Engineer: What is the target?

Analyst: A protein tyrosine phosphatase from Agaricomycetes fungi, or possibly one domain of it. The binder is a 73-residue minibinder.

Engineer: Here is the target sequence: MGWRNVDAVIDNRLFLGNILAARSSRSLTERRITHILSVCTDEIPAELPASGICHMRIPVEDVDYADLLIHLPSACQFIEQALRGGGNVLVHCVQGISRSAAVVAAYLMWRRRVNSTQALDMVRSVRDQIWPNPGFQEQLVLFELCQYAPSPSNGIYYNWRMQLDRRLKAAGLR

And the starting binder: MLTKTQKIARNFAKRNPGISRKEAEFKFGIAKRAMPSPDDFAEFLRTVLEEPAEDFEEEALEVIREFLEEVEQ

This is the structural model for those sequences.
Amino acid sequence: MGWRNVDAVIDNRLFLGNILAARSSRSLTERRITHILSVCTDEIPAELPASGICHMRIPVEDVDYADLLIHLPSACQFIEQALRGGGNVLVHCVQGISRSAAVVAAYLMWRRRVNSTQALDMVRSVRDQIWPNPGFQEQLVLFELCQYAPSPSNGIYYNWRMQLDRRLKAAGLR
Amino acid sequence: MLTKTQKIARNFAKRNPGISRKEAEFKFGIAKRAMPSPDDFAEFLRTVLEEPAEDFEEEALEVIREFLEEVEQ
């Protein structure tokens, strides 16, 4: 009937936001944030030790050839451990539209065993403007195909990475 | 004209309401390109066939069977 009990794609303990939220002491305190996952290169005050916040950085740009995929297992572990320990997690990038949305979707895929479309729909139900770039959308499918364990020893990841590296070399991006 | 992979993906989407036709085509295209060998892709397709065959349209079954026969030769 009503989906009034929408299975929380993101409950009141896992948050998806932009860098302004990550830089706002008031915003972090009001949500009792204990852990921040930054999916960008831009710095935030909360990553300094004095903040008391546990911080992880995935230093990728919002471009379709950035390898976010290799970071997804550690991102999922960071989020899961924080939530199991009673903490509250903010996952952010600059705009909260692409990089961080892809990471939250990956966590839902890993945790709930849903496909990337289902995971993105869950995230979109609470933040309707999310749109991971096409490369990140591909990498979410690869995450499932790698059985949530992309690594240099995974044949699917290795083959995809070789193709990516050839494209970067041809374009002079190394 | 649809490729064999696209026909298989569309049949999969009809049977799986959690994935749209477009997403299924995207996933199967990525799988075909990312699998290290044709044998790995054939194994992926055999996993898709683990569901009861009576749920597949006859056209889709023919396409899947033909592709698996090509890979195994």
């Amino acid at each position: 009937m009503g989906w009034r009990n929408v299975d929380a794609v993101i409950d009141n303990r896992l948050f998806l936001g932009n860098i302004l939220a990550a830089r706002s002491s008031r915003s972090l305190t009001e949500r009792r944030i204990t852990h921040i996952l930054s999916v960008c290169t831009d710095e935030i005050p909360a990553e300094l030790p004095a903040s008391g916040i546990c911080h992880m950085r995935i230093p990728v740009e919002d471009v379709d050839y950035a390898d976010l995929l290799i970071h997804l297992p550690s991102a999922c572990q960071f989020i899961e451990q924080a939530l199991r320990g009673g903490g509250n997690v903010l996952v952010h990038c600059v705009q909260g539209i692409s990089r961080s949305a892809a990471v939250v979707a990956a966590y839902l895929m890993w945790r709930r065993r849903v496909n990337s479309t289902q995971a993105l729909d869950m995230v979109r139900s609470v933040r309707d403007q999310i749109w991971p770039n096409p490369g990140f959308q591909e990498q979410l499918v690869l995450f499932e195909l790698c059985q949530y364990a992309p690594s240099p020893s995974n044949g699917i990841y290795y083959n995809w990475r070789m193709q990516l590296d050839r494209r970067l070399k041809a374009a002079g991006l190394r | 004209m649809l490729t064999k992979t696209q026909k298989i993906a569309r049949n999969f989407a009809k049977r799986n309401p959690g994935i749209s036709r477009k997403e299924a085509e995207f996933k199967f295209g990525i799988a075909k390109r990312a699998m290290p060998s044709p044998d790995d892709f054939a194994e992926f397709l055999r996993t898709v066939l683990e569901e009861p065959a009576e749920d597949f349209e006859e056209e889709a079954l023919e396409v899947i069977r033909e592709f698996l026969e090509e890979v195994e030769q």

Which site are we discussing?

Analyst: A mostly helical surface of the target, including Thr117, the stretch from Gln137 to Leu145, and Ile156, Asn159 and Gln163. Loops add Arg113, Asn115, Gln147 and Tyr148. Every structure and binding effect here comes from computation, with no measurement behind it.

Engineer: What does N11H do to the starting design?

Analyst: Predicted affinity is essentially unchanged. The starting binder has no reliable placement on the target, and the new histidine, in its first helix, finds no lasting partner. The start remains the current lead.

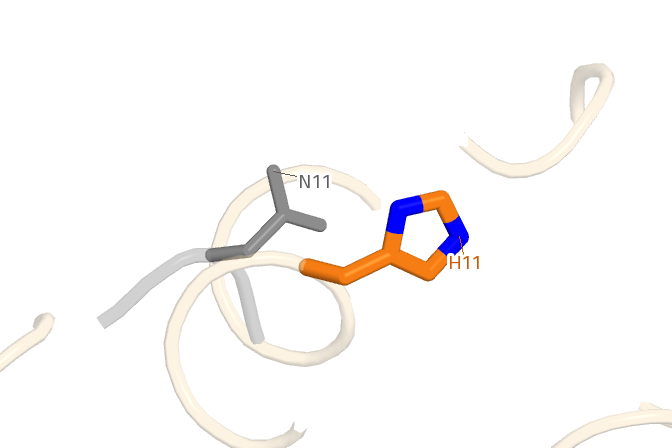
N11H, with no target residue close enough to draw; close-ups show old side chains in gray, new ones in orange and target residues in blue. Here and below, any dashes link polar atoms that lie close in one sampled model; the text counts only contacts that most of the models share.

Engineer: How about I30K, in the second helix?

Analyst: Computed binding goes down. A branched hydrocarbon gives way to a long, charged side chain, but neither version docks convincingly, so no particular contact can be blamed.

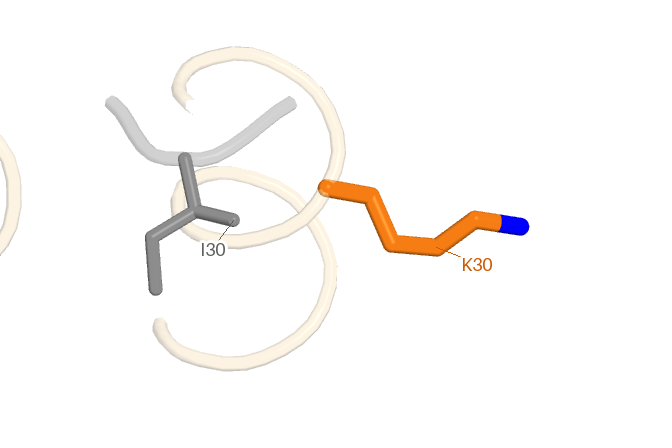
I30K, with the old binder laid onto the new pose and no target residue within drawing range.

Engineer: And I30T/P36K?

Analyst: That pair is predicted to diminish binding. Threonine is smaller and more polar than isoleucine, and lysine removes a proline's constraint on a binder loop. The placement stays uncertain, and the two effects cannot be separated.

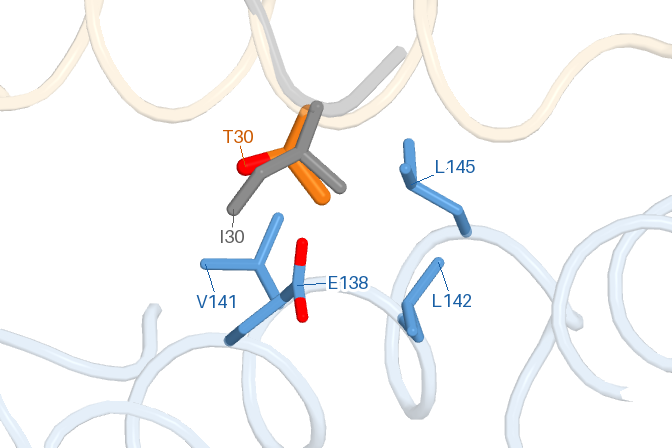
I30T near the target's Glu138, Val141, Leu142 and Leu145.

Engineer: What if I30K comes with a second change, as K27M/I30K?

Analyst: Predicted affinity is lower than the start's. The positive charge effectively moves one turn along the second helix, again without a trustworthy pose. Every design replacing Ile30 so far loses ground, which hints that its hydrophobic side chain is useful.

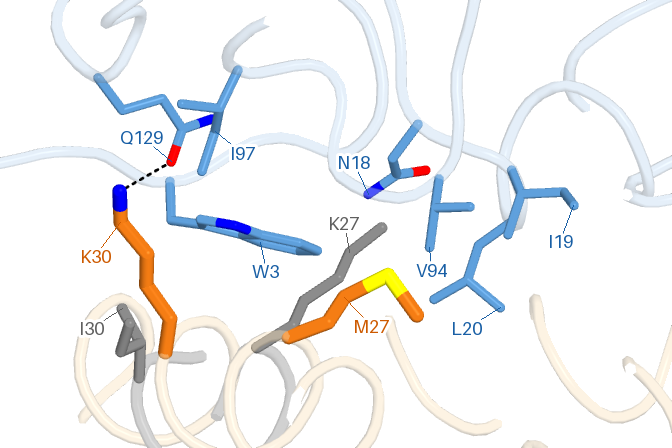
K27M/I30K, with the old binder laid onto the new pose, near target residues including Asn18, Ile19, Leu20, Val94 and Ile97.

Engineer: What happens with N11H/E57N?

Analyst: Computed binding goes up, and this becomes the current lead. Neither His11 nor Asn57, in a binder loop, holds a consistent contact with the target. Since N11H alone makes little difference, removing the acid at 57 seems to matter, at least alongside His11. The contacts do not say why.

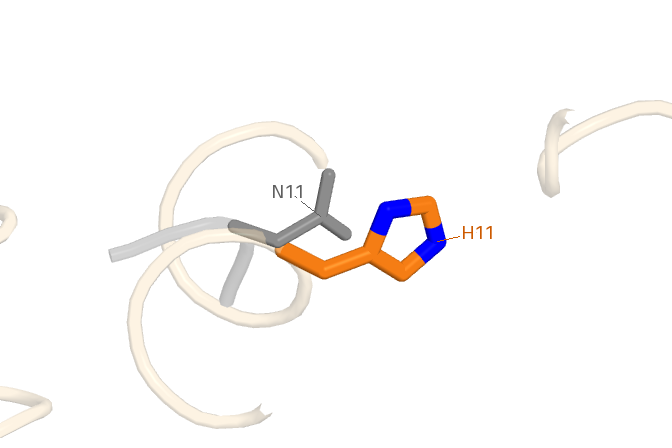
The N11H mutation of N11H/E57N, with no target residue near enough to show.

Engineer: Building on that, R33S/A34L?

Analyst: Predicted affinity is far lower. In the current lead, the backbone of the binder's Arg33 hydrogen-bonds to the target's Asn159 and Gln163, and that of Ala34 to Asn159. The mutant no longer settles into a dependable pose. Backbone bonds need a close approach, which leucine's bulk might obstruct, though losing the arginine could also be responsible.

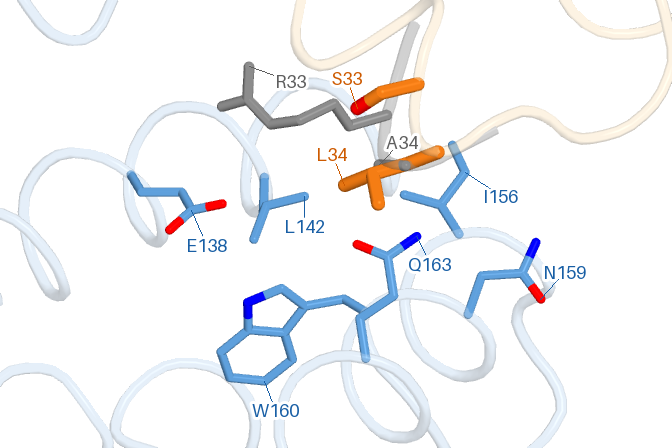
R33S/A34L beside the target's Glu138, Leu142, Ile156, Asn159, Trp160 and Gln163.

Engineer: What about R10E/A13S, in the first helix?

Analyst: It is predicted to boost binding greatly, so both mutations join the current lead. Neither position engages the target steadily, before or after, but the pose shifts. The binder's Ile8 now rests against the target's Leu145 and Ile156, and His11 against Gln147. In exchange, the binder's Phe26 leaves Glu138, Pro36 leaves Gly155, and Lys27 gives up a salt bridge with Glu144. The benefit seems indirect, perhaps through better seating of the first helix, and cannot be assigned to either mutation.

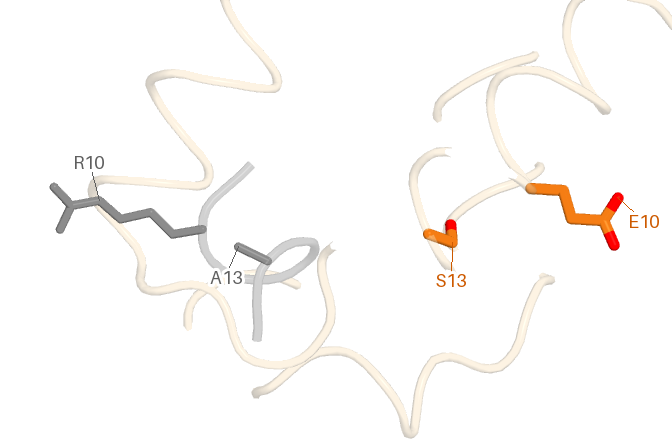
R10E/A13S, with the old binder laid onto the new pose and no target residue close enough to draw.

Engineer: How does H11Q/A34V compare?

Analyst: Computed binding drops sharply. The binder's His11 lies against the target's Gln147 and Tyr148 and hydrogen-bonds to the backbone of Glu144. Glutamine, lacking the flat ring, keeps only the Gln147 contact. Val34 retains its backbone bond to Asn159 and adds packing with the target's Leu142, Ile156 and Trp160. Meanwhile the binder's Asn16 loses its contacts with Asn115 and Glu144, and Arg33 its bond to Asn159. The added hydrophobic contact apparently fails to repay the lost polar ones. We stay with the current lead.

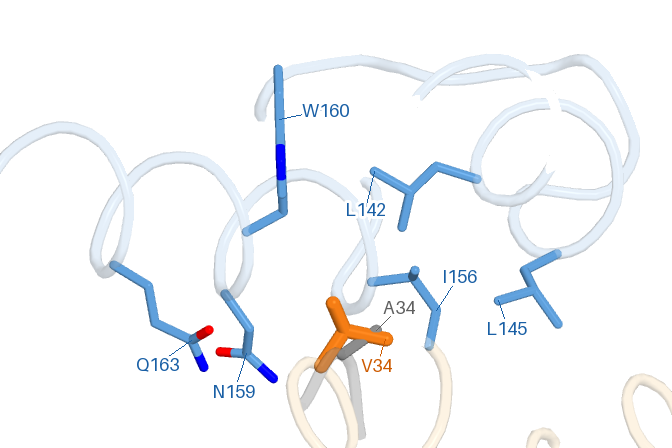
The A34V mutation of H11Q/A34V among the target's Leu142, Leu145, Ile156, Asn159, Trp160 and Gln163.

Engineer: And the conservative-looking F12Y/R33K?

Analyst: Predicted affinity falls a long way, and the pose becomes unreliable. The binder's Phe12 only grazes the target's Glu144 and Leu145, while Arg33 now forms a salt bridge with Glu138 besides its backbone bonds. Lysine keeps the charge but lacks arginine's reach and broad hydrogen-bonding group, and tyrosine adds a hydroxyl that needs a partner. Either could be costly.

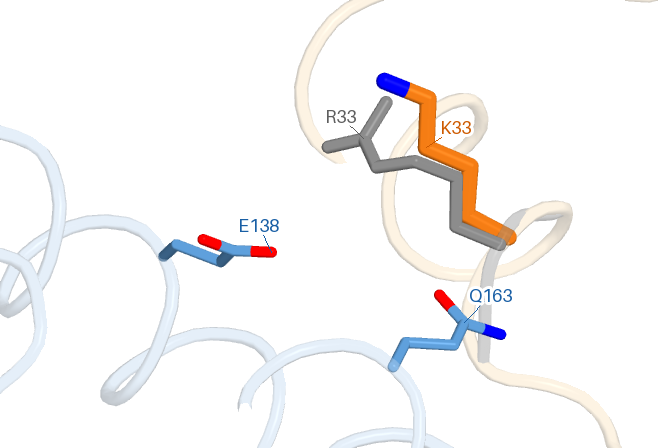
The R33K mutation of F12Y/R33K with the target's Glu138 and Gln163.

Engineer: What does D55F do, in the third helix?

Analyst: This mutation is predicted to diminish binding severely. The binder's Asp55 has no regular partner on the target, yet with phenylalanine there the complex loses its defined arrangement. Contacts do not explain it. Swapping a charge for an aromatic ring may disturb the binder's own structure.

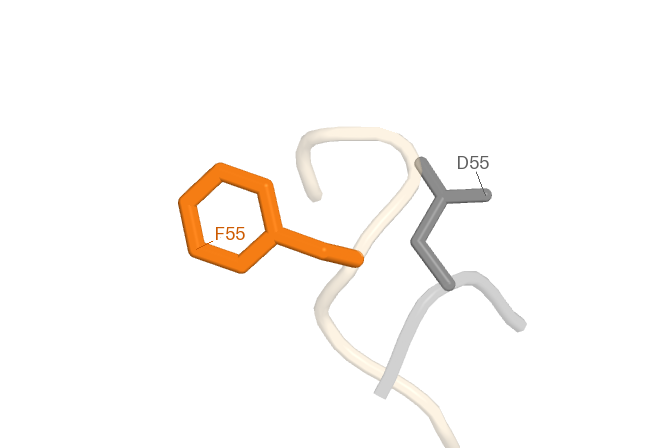
D55F laid onto the earlier design's pose, with no target residue in drawing range.

Engineer: How does I8F/F26M fare?

Analyst: Computed binding goes down steeply. The binder's Ile8 sits against the target's Leu145 and Ile156, whereas Phe8 keeps Ile156 but trades Leu145 for the polar Gln147. The binder's Phe26 covers Gln137 and Val141, and the slimmer Met26 reaches only Val141. Its Asn16 also stops packing against the target's Asn115. Both replacements are hydrophobic, so shape probably matters here as well.

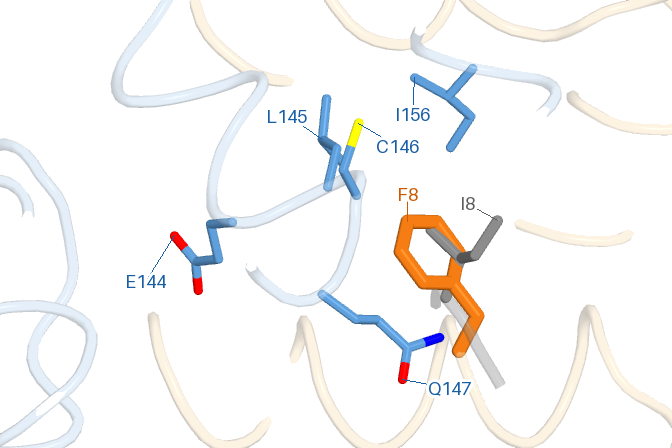
The I8F mutation of I8F/F26M near the target's Glu144, Leu145, Cys146, Gln147 and Ile156.

Engineer: And I8W/F12Y?

Analyst: Predicted affinity is much lower, with no credible pose left. Tryptophan is far bulkier than the isoleucine that fits against the target's Leu145 and Ile156. Together with the Phe8 design, this suggests that rings suit position 8 poorly, although the tyrosine at 12 may share the blame.

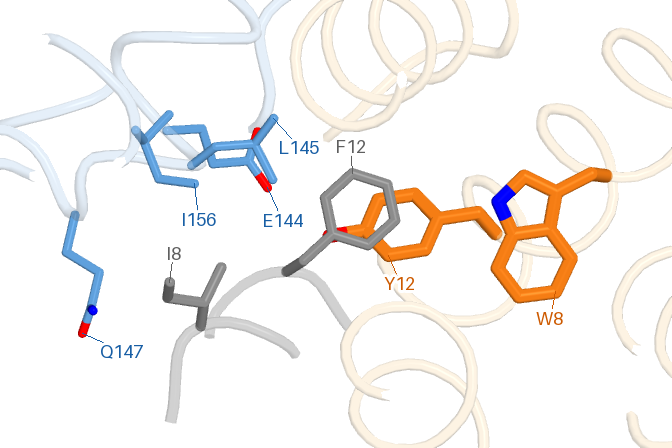
I8W/F12Y laid onto the earlier design's pose, beside the target's Glu144, Leu145, Gln147 and Ile156.

Engineer: What about P52Y?

Analyst: It is predicted to boost binding, and it is carried into the current lead. Neither proline nor tyrosine at this third-helix position keeps in contact with the target. Proline lacks a backbone amide hydrogen and restricts local geometry, so replacing it might help the binder hold a suitable shape, but that is only an inference.

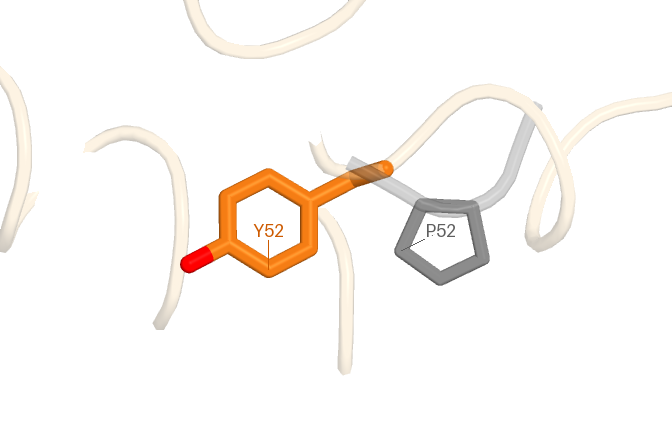
P52Y, with no target residue near enough to draw.

Engineer: From there, I30E/F44I?

Analyst: Computed binding falls heavily, and the binder no longer has a clear placement. In the current lead, Ile30 nestles against the target's Glu138, Val141 and Leu142, and Phe44 reaches from the third helix to Leu145. Glutamate would put a negative charge on hydrophobic surface beside another acid, consistent with the earlier losses with lysine and threonine. The shorter Ile44 may also fall short of Leu145.

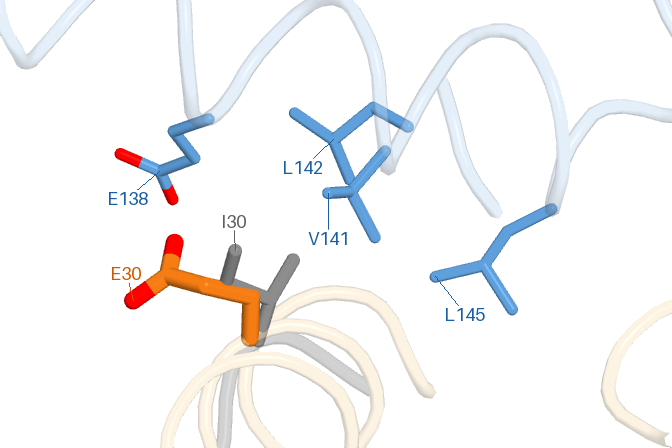
The I30E mutation of I30E/F44I laid onto the earlier design's pose, with the target's Glu138, Val141, Leu142 and Leu145.

Engineer: What is the result for H11E/F12Y?

Analyst: Predicted affinity is lower. Glu11 merely brushes the target's Glu144 and Gln147, giving up histidine's hydrogen bond and its Tyr148 contact, and brings like charges together. Tyr12 touches more than Phe12, adding the target's Val141 and Glu144 to Leu145. However, the binder's Ile8 comes off Leu145 and its Asn16 off Asn115. All the designs containing F12Y lose ground, though none tests it alone.

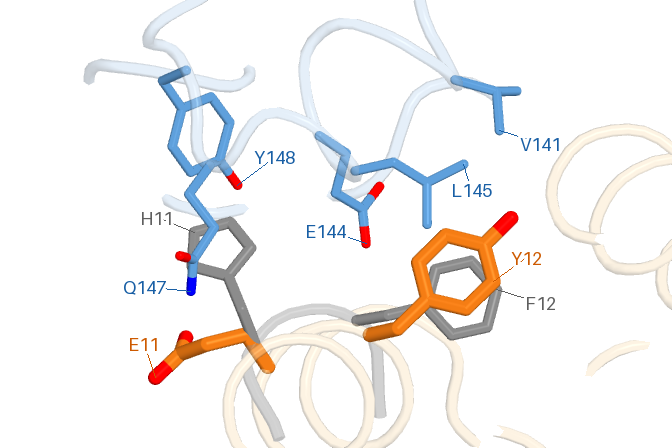
H11E/F12Y with the target's Val141, Glu144, Leu145, Gln147 and Tyr148.

Engineer: And K27Y/I30L?

Analyst: The pair is predicted to diminish binding substantially. Tyr27 keeps lysine's contacts with the target's Thr117 and Val141 and adds Asn115 and Ser116. Leu30 meets the same residues as Ile30, and the binder's Phe26 regains Glu138. The losses lie elsewhere: the binder's Arg15 and Asn16 give up contacts with Asn115, and Ile8 with Leu145. The tyrosine ring may crowd the first helix away from Asn115, though leucine's different branching could contribute.

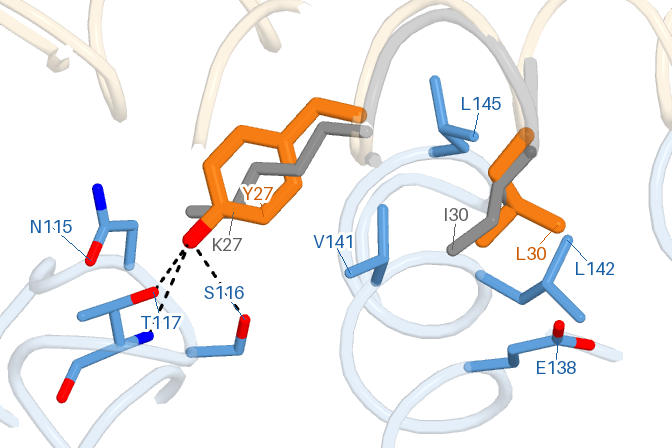
K27Y/I30L among the target's Asn115, Ser116, Thr117, Glu138, Val141, Leu142 and Leu145.

Engineer: Which design comes out best overall?

Analyst: The one carrying R10E/N11H/A13S/P52Y/E57N. Its predicted affinity is far higher than the start's, and its modelled interface is well defined, although among the mutated residues only His11 touches the target steadily.

Its sequence is: MLTKTQKIAEHFSKRNPGISRKEAEFKFGIAKRAMPSPDDFAEFLRTVLEEYAEDFNEEALEVIREFLEEVEQ

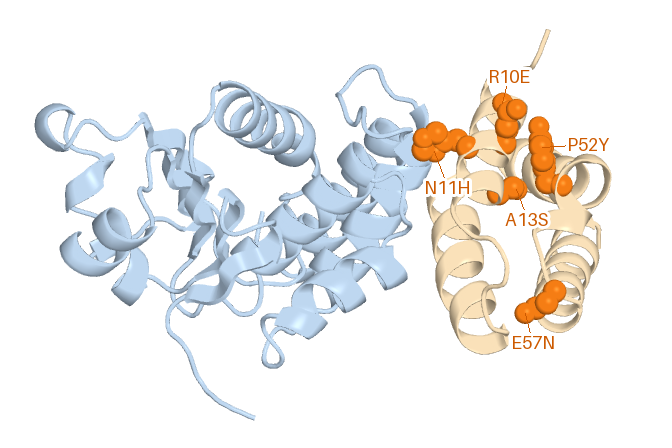
The final complex, with the target in pale blue, the binder in pale orange and side chains that differ from the start as orange spheres.

Engineer: So what does this target want from a binder?

Analyst: The predictions favor well-fitted hydrophobic side chains over the target's Val141, Leu142, Leu145 and Ile156. The binder supplies isoleucines at 8 and 30, phenylalanines at 12, 26 and 44, and Ala31 and Met35.

Around that patch they favor polar partners. The binder's His11 meets Glu144, Gln147 and Tyr148, while Arg15 and Asn16 hydrogen-bond to Asn115, and Glu23 and Lys27 to Thr117. Arg33 pairs with the target's Glu138, and the binder's backbone from 33 to 35 bonds to Asn159, apparently best with a small alanine at 34.

They disfavor charged or polar residues at binder position 30 and phenylalanine at 55. With less certainty, because the mutations come in pairs, they also disfavor rings at 8 or 27, tyrosine at 12, extra bulk at 34, and replacing His11 or Arg33. Above all, they favor keeping the first helix seated against the target's Asn115 and Leu145 over adding contacts that disturb it.